Antibody variants against the sulfur-relay protein TusB

The starting design is an antibody Fv whose heavy chain (HC) and light chain (LC) sit across helices and loops of the target, tRNA 5-methylaminomethyl-2-thiouridine synthase TusB.

Target sequence: MLHIIKSEAGFQQAKTYLKKGDDVLFVESACYLAMSVDTTQEWQCYFLEQDMDARGLVTEGRKSLQVTDFKGFVELTERHIASTTWD

Starting design: VH: EVQLVQSGAEVKKPGASVKVSCKASGYTSTKLGIHWVRQAPGQGLEWIGGIYIVDDITKYRQKFQGRVTMTADTSTSTVYMELSSLRSEDTAVYYCARLGLDESGRTLILALKVWGQGTLVTVSS VL: DVQVTQSPSSLSASVGDRVTITCRSSQSEDDEYLPPYISWYLHKPGKAPQLLIYEASNRASGVPDRFSGSGSGTDFTLTISSLQPEDFATYYCMQYNLMRFTFGQGTKVEIK

In silico complex, binder last:
């Protein structure tokens, strides 16, 4: 399943539903979670480049953070039968 | 390099308010958020709160909730902290601070590396 | 309502001594996805705090190698391997979590 997270509050709601094999995409103000999320989880997390850049979130040296553009977002939606947005 | 320059010392009476400014230099200084920390005489450092300007997100320590307001003026790259209903125990040096970058300059570090010079606020009758 | 407790509150030491300061978070277990991060600061009267260690064990730029940090779980340690005259100051640990900071109460290191 793809989880699209739009805020910190959205992530707090989503946490108990995340499972191995899920992808999690952080967008909008949820991108501040790049400063907190432990990326060694069983699920993969991605941060939308446009929203990271808008907030000055400089993460180039964090090898475990995956930053993706809109093309990558479309690819994530195509890889999953279902997606859920958390706000 | 990146600098944070604060407004000058203030003397206030109990019950008044104080507004301290913090002007940031550098391209991304205000995007990364500005935090406020104080030290009263004989006391430790105390985080008051922070403002993340892009989303207008403020985070306040619960103790200050209802008495502190943080705002920004992006046209002047300046952040303000206003503390109301002042008491004598609010006498302190107030610092603004920001997250830093690692030695490579490419990654945010989760610590307050860049500090203003401090502003003494004295509350006395 | 996270509390961060340092030990000891103060200590007396001589130049050349090894000094150890501990920091404990009241958050007894990390959120598996949102762990806390610890940094250490040196603070002298009339000066802004100086970052020494970030993310538990990384020395900040320009900080002498006599300063080291370690820790696991809720317990973290700052070590000064050989105390120098300029090291007499107050030391703070600070926890970062979810865009918020919490300072420990500080440890004053005084000359014996």
């Amino acid at each position: 399943m793809l989880h699209i997270i739009k805020s910190e509050a959205g992530f707090q709601q989503a946490k108990t539903y995340l499972k191995k094999g899920d992808d999690v995409l952080f967008v909008e103000s949820a991108c501040y979670l790049a400063m907190s999320v432990d990326t060694t989880q069983e699920w993969q997390c991605y941060f939308l480049e446009q929203d990271m850049d808008a907030r000055g979130l400089v993460t180039e040296g964090r090898k475990s953070l995956q930053v993706t553009d809109f093309k990558g977002f479309v690819e994530l939606t195509e890889r999953h039968i279902a997606s859920t947005t958390w706000d | 390099e990146v600098q944070l320059v604060q407004s000058g010392a203030e003397v206030k009476k109990p019950g008044a308010s104080v507004k301290v400014s913090c002007k940031a230099s550098g391209y991304t200084s205000t995007k990364l958020g500005i935090h406020w920390v104080r030290q009263a005489p004989g006391q430790g450092l105390e985080w008051i709160g922070g403002i993340y300007i892009v989303d207008d997100i403020t985070k306040y320590r619960q103790k200050f909730q209802g008495r502190v307001t943080m705002t920004a003026d992006t046209s002047t790259s300046t952040v303000y902290m206003e503390l109301s209903s002042l008491r004598s125990e609010d006498t302190a040096v107030y610092y603004c601070a920001r997250l830093g970058l690692d030695e490579s300059g490419r990654t945010l570090i989760l610590a307050l590396k860049v500090w203003g010079q401090g502003t003494l606020v004295t509350v006395s009758s | 309502d996270v509390q961060v407790t340092q030990s000891p509150s103060s200590l007396s030491a001589s130049v050349g001594d090894r000094v150890t300061i501990t920091c404990r978070s009241s958050q007894s277990e990390d959120d598996e996805y949102l762990p806390p991060y610890i940094s250490w600061y040196l603070h002298k009267p009339g000066k802004a705090p100086q970052l020494l260690i970030y993310e538990a064990s990384n020395r900040a730029s320009g900080v002498p190698d006599r300063f080291s940090g370690s820790g696991s779980g809720t317990d973290f340690t700052l070590t000064i391997s050989s105390l120098q005259p300029e090291d007499f100051a107050t030391y703070y640990c600070m926890q970062y979590n979810l865009m918020r900071f919490t300072f420990g109460q500080g440890t004053k290191v005084e000359i014996k």

Residues are numbered sequentially along each chain. CDR-H2 gathers around target Tyr32 and Arg55, while CDR-H3 makes backbone hydrogen bonds along the target loop from Val58 to Arg62. CDR-L1 covers target Phe11, Lys15 and Ser36 to Asp38, and CDR-L3 meets target Tyr32 and Met35. All structures here are computed, and so is every verdict on whether binding rises, falls or holds; none is measured. Each step mutates the incumbent, the best design so far.

1. What follows from tryptophan in place of HC Tyr52 in CDR-H2, with phenylalanine in place of HC Leu101 in CDR-H3? Prediction: Affinity is expected to stay about level, and the starting design remains the incumbent. Tryptophan still lies against target Tyr32, and phenylalanine settles onto target Val58, which leucine only grazed. Two CDR-H3 hydrogen bonds, to target Glu60 and Arg62, disappear, perhaps offsetting the added packing.

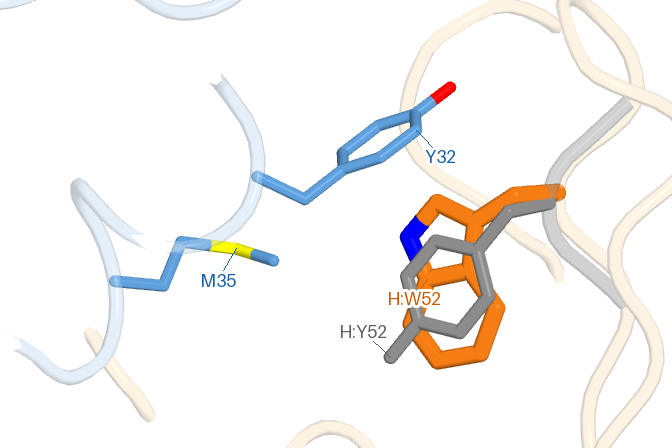
HC Tyr52 (gray) and its tryptophan replacement (orange) beside target Tyr32 and Met35 (blue). Only one of the repeated predictions is pictured each time, with dashes for its possible hydrogen bonds; a bond that most other predictions lack is treated as absent in the text.

2. How does glycine fare in place of LC Met99 in CDR-L3? Prediction: The mutation is predicted to impair binding and is dropped. Methionine rests on target Tyr32, whereas glycine, lacking a side chain, merely brushes target Ser36. LC Tyr37 gains a hydrogen bond to target Arg62, but CDR-H3 loses several, suggesting that methionine helps steady the wider interface.

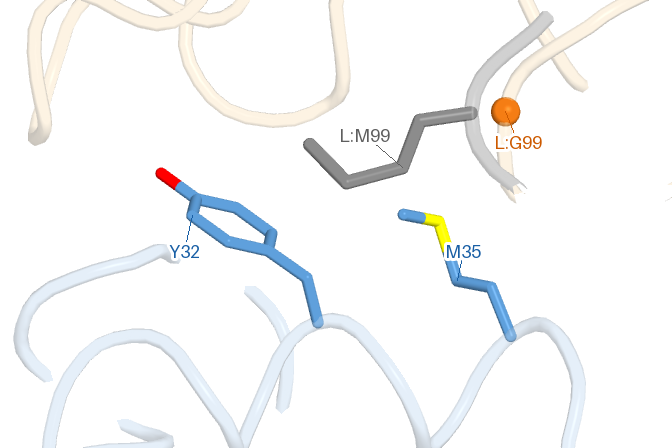
Glycine in place of LC Met99, with target Tyr32 and Met35.

3. What about lysine in place of LC Tyr37 in CDR-L1, with leucine in place of LC Asn97 in CDR-L3? Prediction: The modelled interface improves, and this variant becomes the incumbent. Tyrosine leaned on target Ser36; lysine only skims it and Met35. Position 97 has no stable contact before or after. LC Leu98 now reaches target Glu8, while HC Ile57 leaves target Tyr32. These shifts do not clearly explain the gain, and neither mutation can be credited alone.

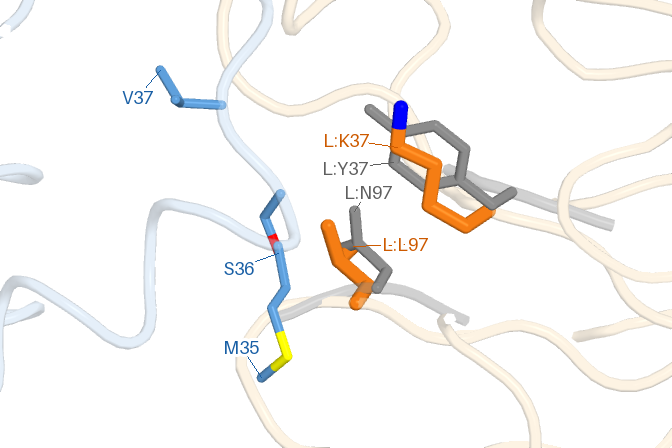
Lysine in place of LC Tyr37 and leucine in place of LC Asn97, with target Met35, Ser36 and Val37.

4. What does isoleucine do in place of HC Tyr52? Prediction: It is expected to reduce affinity sharply, so tyrosine stays. Isoleucine still meets target Tyr32, but HC Val54 parts from target Arg55, and HC Arg106 loses its backbone bond to target Glu60. A branched side chain may be a poor substitute for a flat ring here.

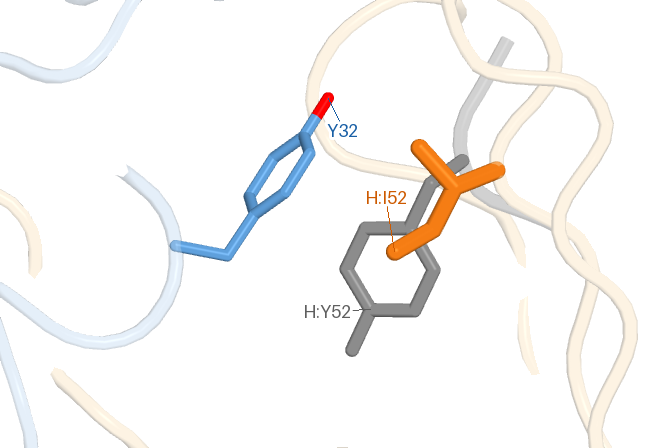
Isoleucine in place of HC Tyr52, beside target Tyr32.

5. How does tyrosine fare in place of HC Asp55 in CDR-H2? Prediction: The modelled interface deteriorates severely, and the incumbent stands. Aspartate touches target Ser29, hydrogen-bonds to target Tyr32 and forms a salt bridge with target Arg55. The variant cannot be placed reliably, so its contacts are unknown; lost charge and added bulk are plausible causes.

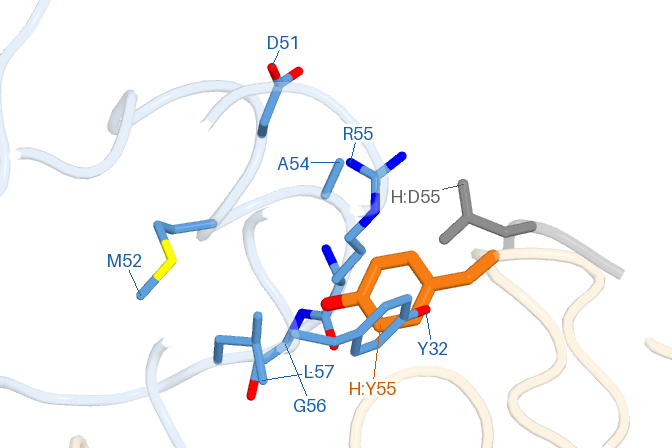
Tyrosine in place of HC Asp55, overlaid on the incumbent's pose near target Tyr32 and Arg55.

6. What happens with phenylalanine in place of both HC Tyr52 and, in CDR-H3, HC Leu99? Prediction: Predicted binding hardly moves, and neither mutation is kept. The ring at 52 still meets target Tyr32, hinting that the hydroxyl is dispensable. Position 99 gives up only a faint contact with target Met35.

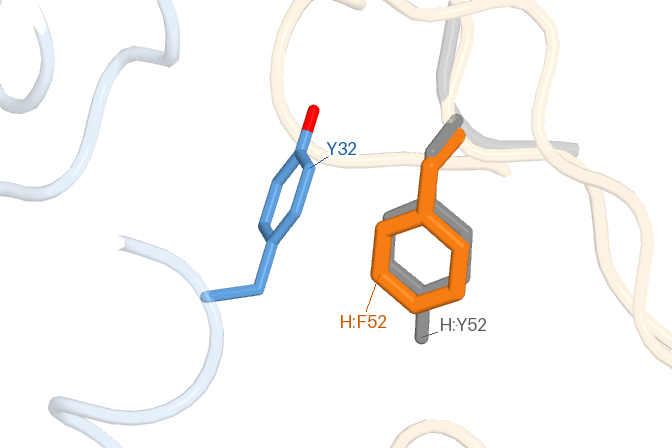
Phenylalanine in place of HC Tyr52, beside target Tyr32.

7. And phenylalanine in place of LC Leu97? Prediction: The modelled interface holds steady, so leucine remains. Neither side chain engages the target consistently, which probably explains the indifference.

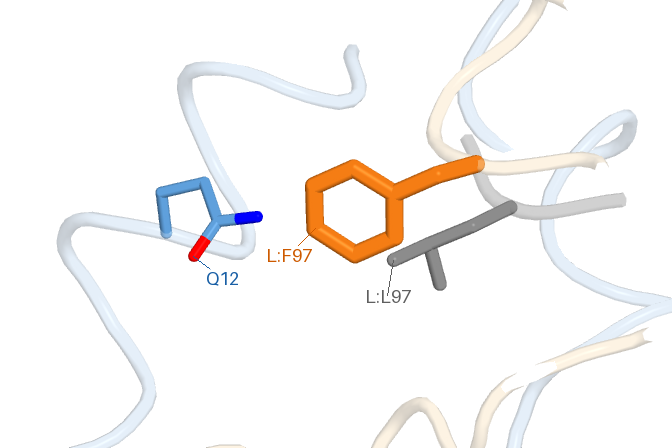
Phenylalanine in place of LC Leu97, with target Gln12.

8. What comes of tryptophan in place of HC Asp55? Prediction: This step is predicted to impair binding severely and is discarded. As with tyrosine, no trustworthy pose emerges. A large neutral ring cannot reproduce aspartate's salt bridge to target Arg55 and may crowd the site.

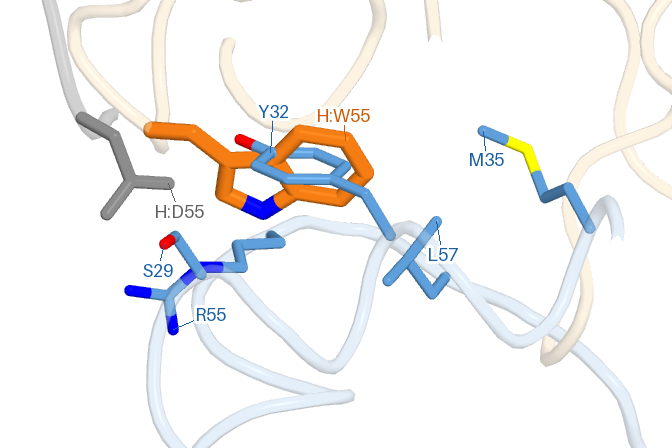
Tryptophan in place of HC Asp55, overlaid on the incumbent's pose near target Ser29, Tyr32 and Arg55.

9. What does tyrosine do in place of HC Val54 in CDR-H2? Prediction: Little change in affinity is expected, and valine stays. Tyrosine keeps the contact with target Arg55 and extends to target Ala54, but HC Asp55 slips off target Ser29. The gain and loss may cancel.

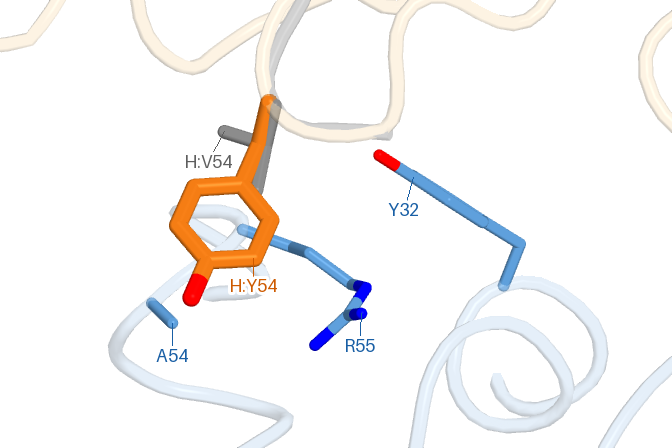
Tyrosine in place of HC Val54, with target Tyr32, Ala54 and Arg55.

10. What follows from aspartate in place of HC Lys31 in CDR-H1, with phenylalanine in place of HC Thr107 in CDR-H3? Prediction: The pair is expected to reduce affinity greatly and is dropped. Lysine hydrogen-bonds to the backbone of target Asp53 and lies along Ala54 to Gly56; aspartate scarcely reaches target Arg55. Phenylalanine trades threonine's hold on target Gly61 and Arg62 for packing against Val58 and Glu60, whose backbone bonds to CDR-H3 break. Either mutation, or both, could be responsible.

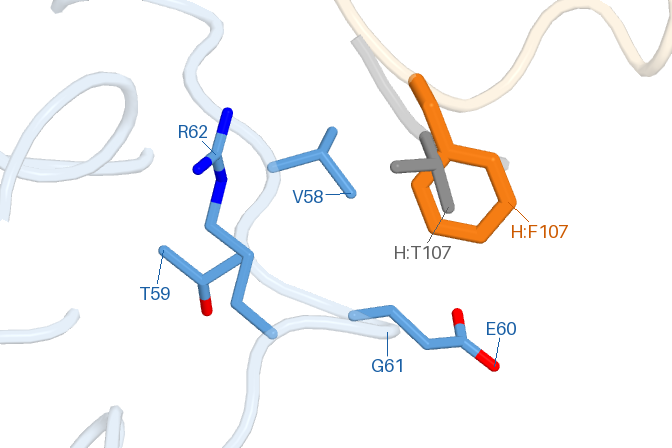
Phenylalanine in place of HC Thr107, along target Val58 to Arg62.

11. What about alanine in place of HC Arg106 in CDR-H3, with aspartate in place of LC Leu97? Prediction: Binding is predicted to be much the same, leaving the incumbent unchanged. Alanine loses arginine's packing against target Glu60 but keeps the backbone hydrogen bond, which needs no long side chain. Position 97 still lacks a lasting contact, while LC Asp30 gains a hydrogen bond to target Gln12 and a salt bridge to target Lys15.

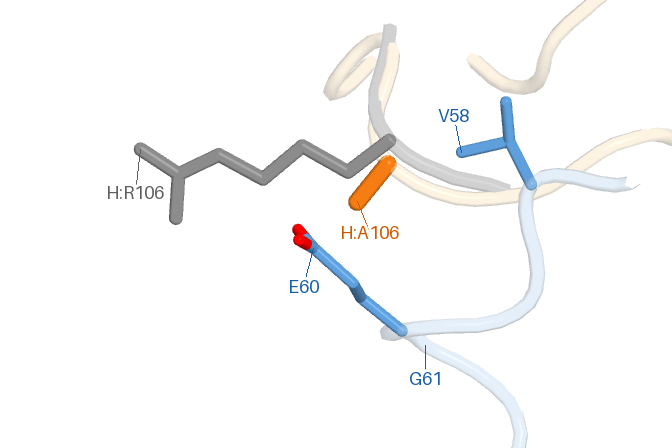
Alanine in place of HC Arg106, with target Val58, Glu60 and Gly61.

12. How does isoleucine fare in place of HC Thr107? Prediction: The modelled interface deteriorates, so threonine is retained. Isoleucine still touches target Gly61 but loses the hydrogen bond to its backbone and the contact with target Arg62. The bond between HC Arg106 and target Glu60 also goes. Both side chains branch alike, so threonine's hydroxyl or smaller size probably matters.

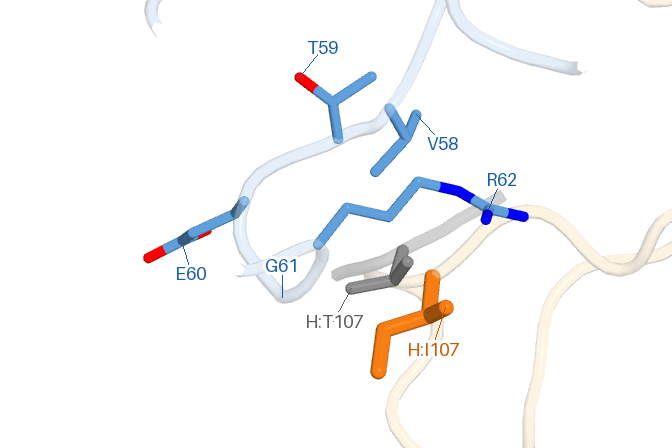
Isoleucine in place of HC Thr107, along target Val58 to Arg62.

13. What does arginine do in place of LC Tyr96 in CDR-L3? Prediction: It is predicted to impair binding and is not kept. Tyrosine only grazes target Tyr32, Met35 and Ser36, whereas arginine hydrogen-bonds to Ser36 and the Met35 backbone. However, CDR-H3 loses bonds to target Glu60 and Gly61, so the local gain seems to come at a greater cost elsewhere.

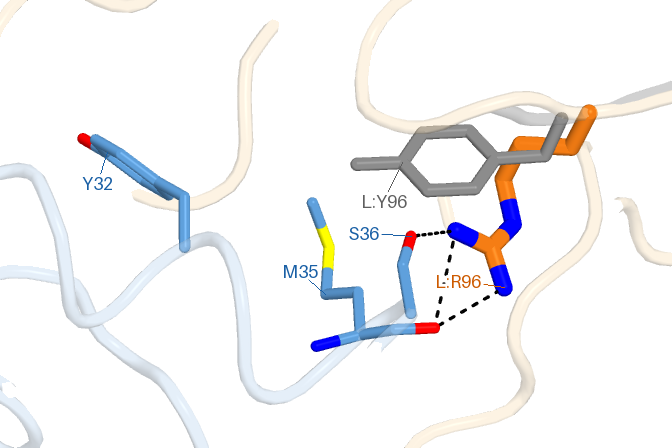
Arginine in place of LC Tyr96, with target Tyr32, Met35 and Ser36.

14. And leucine in place of LC Tyr96? Prediction: This mutation is expected to enhance affinity and joins the incumbent. Leucine itself only brushes target Met35, but HC Tyr52, Leu101 and Leu110 gain packing against target Met35, Val58 and Arg62, respectively. CDR-L1 loses contacts with target Lys15 and Gln41. The smaller side chain may let the heavy chain sit closer.

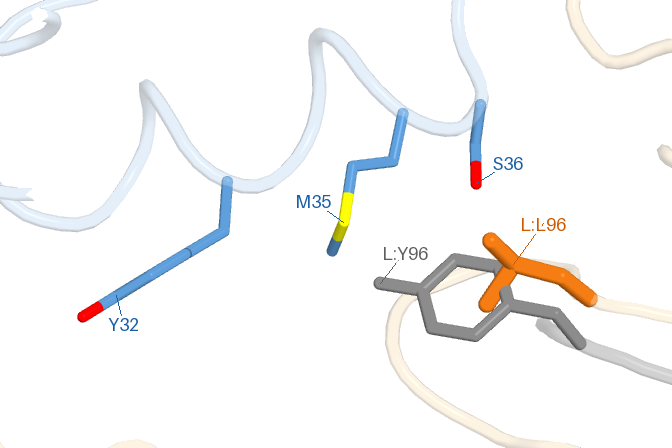
Leucine in place of LC Tyr96, with target Tyr32, Met35 and Ser36.

15. What comes of isoleucine in place of LC Pro35 in CDR-L1? Prediction: The change is predicted to improve binding and is carried forward. Isoleucine keeps the contact with target Asp38 and adds a backbone hydrogen bond to target Ser36, plausibly through the amide hydrogen that proline lacks. CDR-L1 regains contacts with target Lys15 and Gln41, although LC Leu34 leaves target Val37 and LC Lys37 loses a bond to target Ser36.

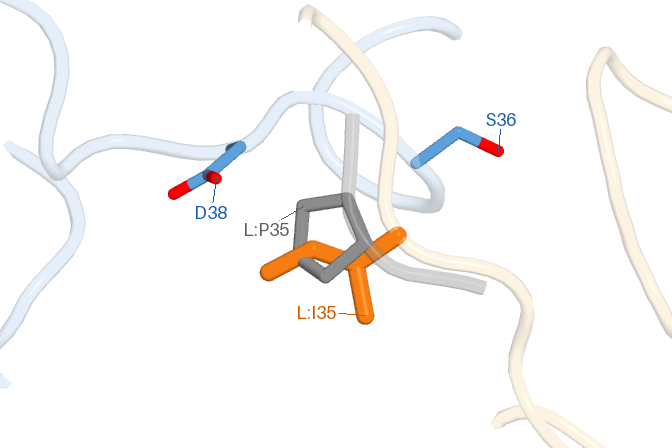
Isoleucine in place of LC Pro35, with target Ser36 and Asp38.

16. What happens with tryptophan in place of LC Leu34 in CDR-L1 and threonine in place of LC Leu97? Prediction: Expected affinity is about equal, and the incumbent stands. Leucine at 34 meets only target Ser36; tryptophan also covers target Phe11, Leu33 and Val37. Position 97 skims target Ser36 either way. LC Leu96 and Leu98 lose their packing against target Met35 and Glu8, possibly cancelling the benefit.

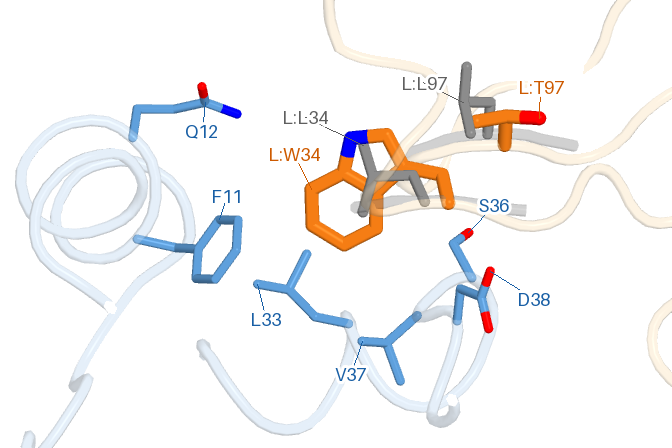
Tryptophan in place of LC Leu34 and threonine in place of LC Leu97, with target Phe11, Leu33, Ser36 and Val37.

The best design overall comes from step 15 and is predicted to bind far better than the start, with a confidently modelled interface. It carries LC Ile35, Lys37, Leu96 and Leu97, and an unchanged heavy chain.

Final design: VH: EVQLVQSGAEVKKPGASVKVSCKASGYTSTKLGIHWVRQAPGQGLEWIGGIYIVDDITKYRQKFQGRVTMTADTSTSTVYMELSSLRSEDTAVYYCARLGLDESGRTLILALKVWGQGTLVTVSS VL: DVQVTQSPSSLSASVGDRVTITCRSSQSEDDEYLIPKISWYLHKPGKAPQLLIYEASNRASGVPDRFSGSGSGTDFTLTISSLQPEDFATYYCMQLLLMRFTFGQGTKVEIK

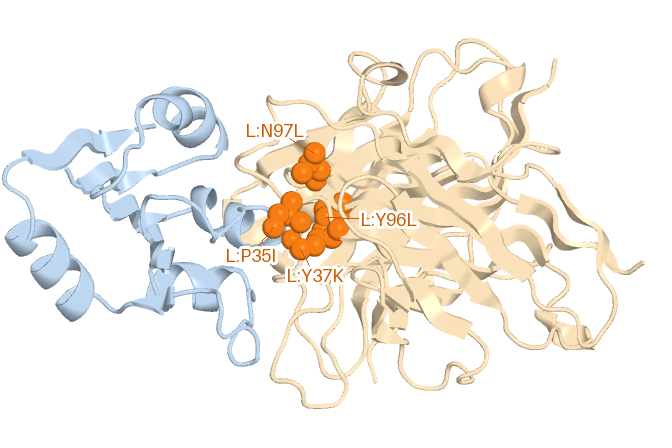
The final complex, with the target pale blue, the binder pale orange and side chains that differ from the start as orange spheres.

What does TusB want from a binder? Around target Tyr32 and Arg55, the predictions favor aspartate at HC 55, an aromatic ring at HC 52 and methionine over glycine at LC 99. Along target Val58 to Arg62, they favor backbone pairing with CDR-H3 and a small, polar threonine at HC 107. Near target Met35 and Ser36, they prefer a modest hydrophobic side chain at LC 96 and a residue at LC 35 whose backbone can donate a hydrogen bond. Lysines at HC 31 and LC 37 bond to the target backbone, though neither was varied alone.

The predictions argue against bulky rings at HC 55, isoleucine at HC 52 or 107, and arginine at LC 96. LC 97 appears tolerant, and larger rings at HC 54, HC 101 or LC 34 bring no net gain in the variants tried. New contacts are best judged together with what they displace elsewhere.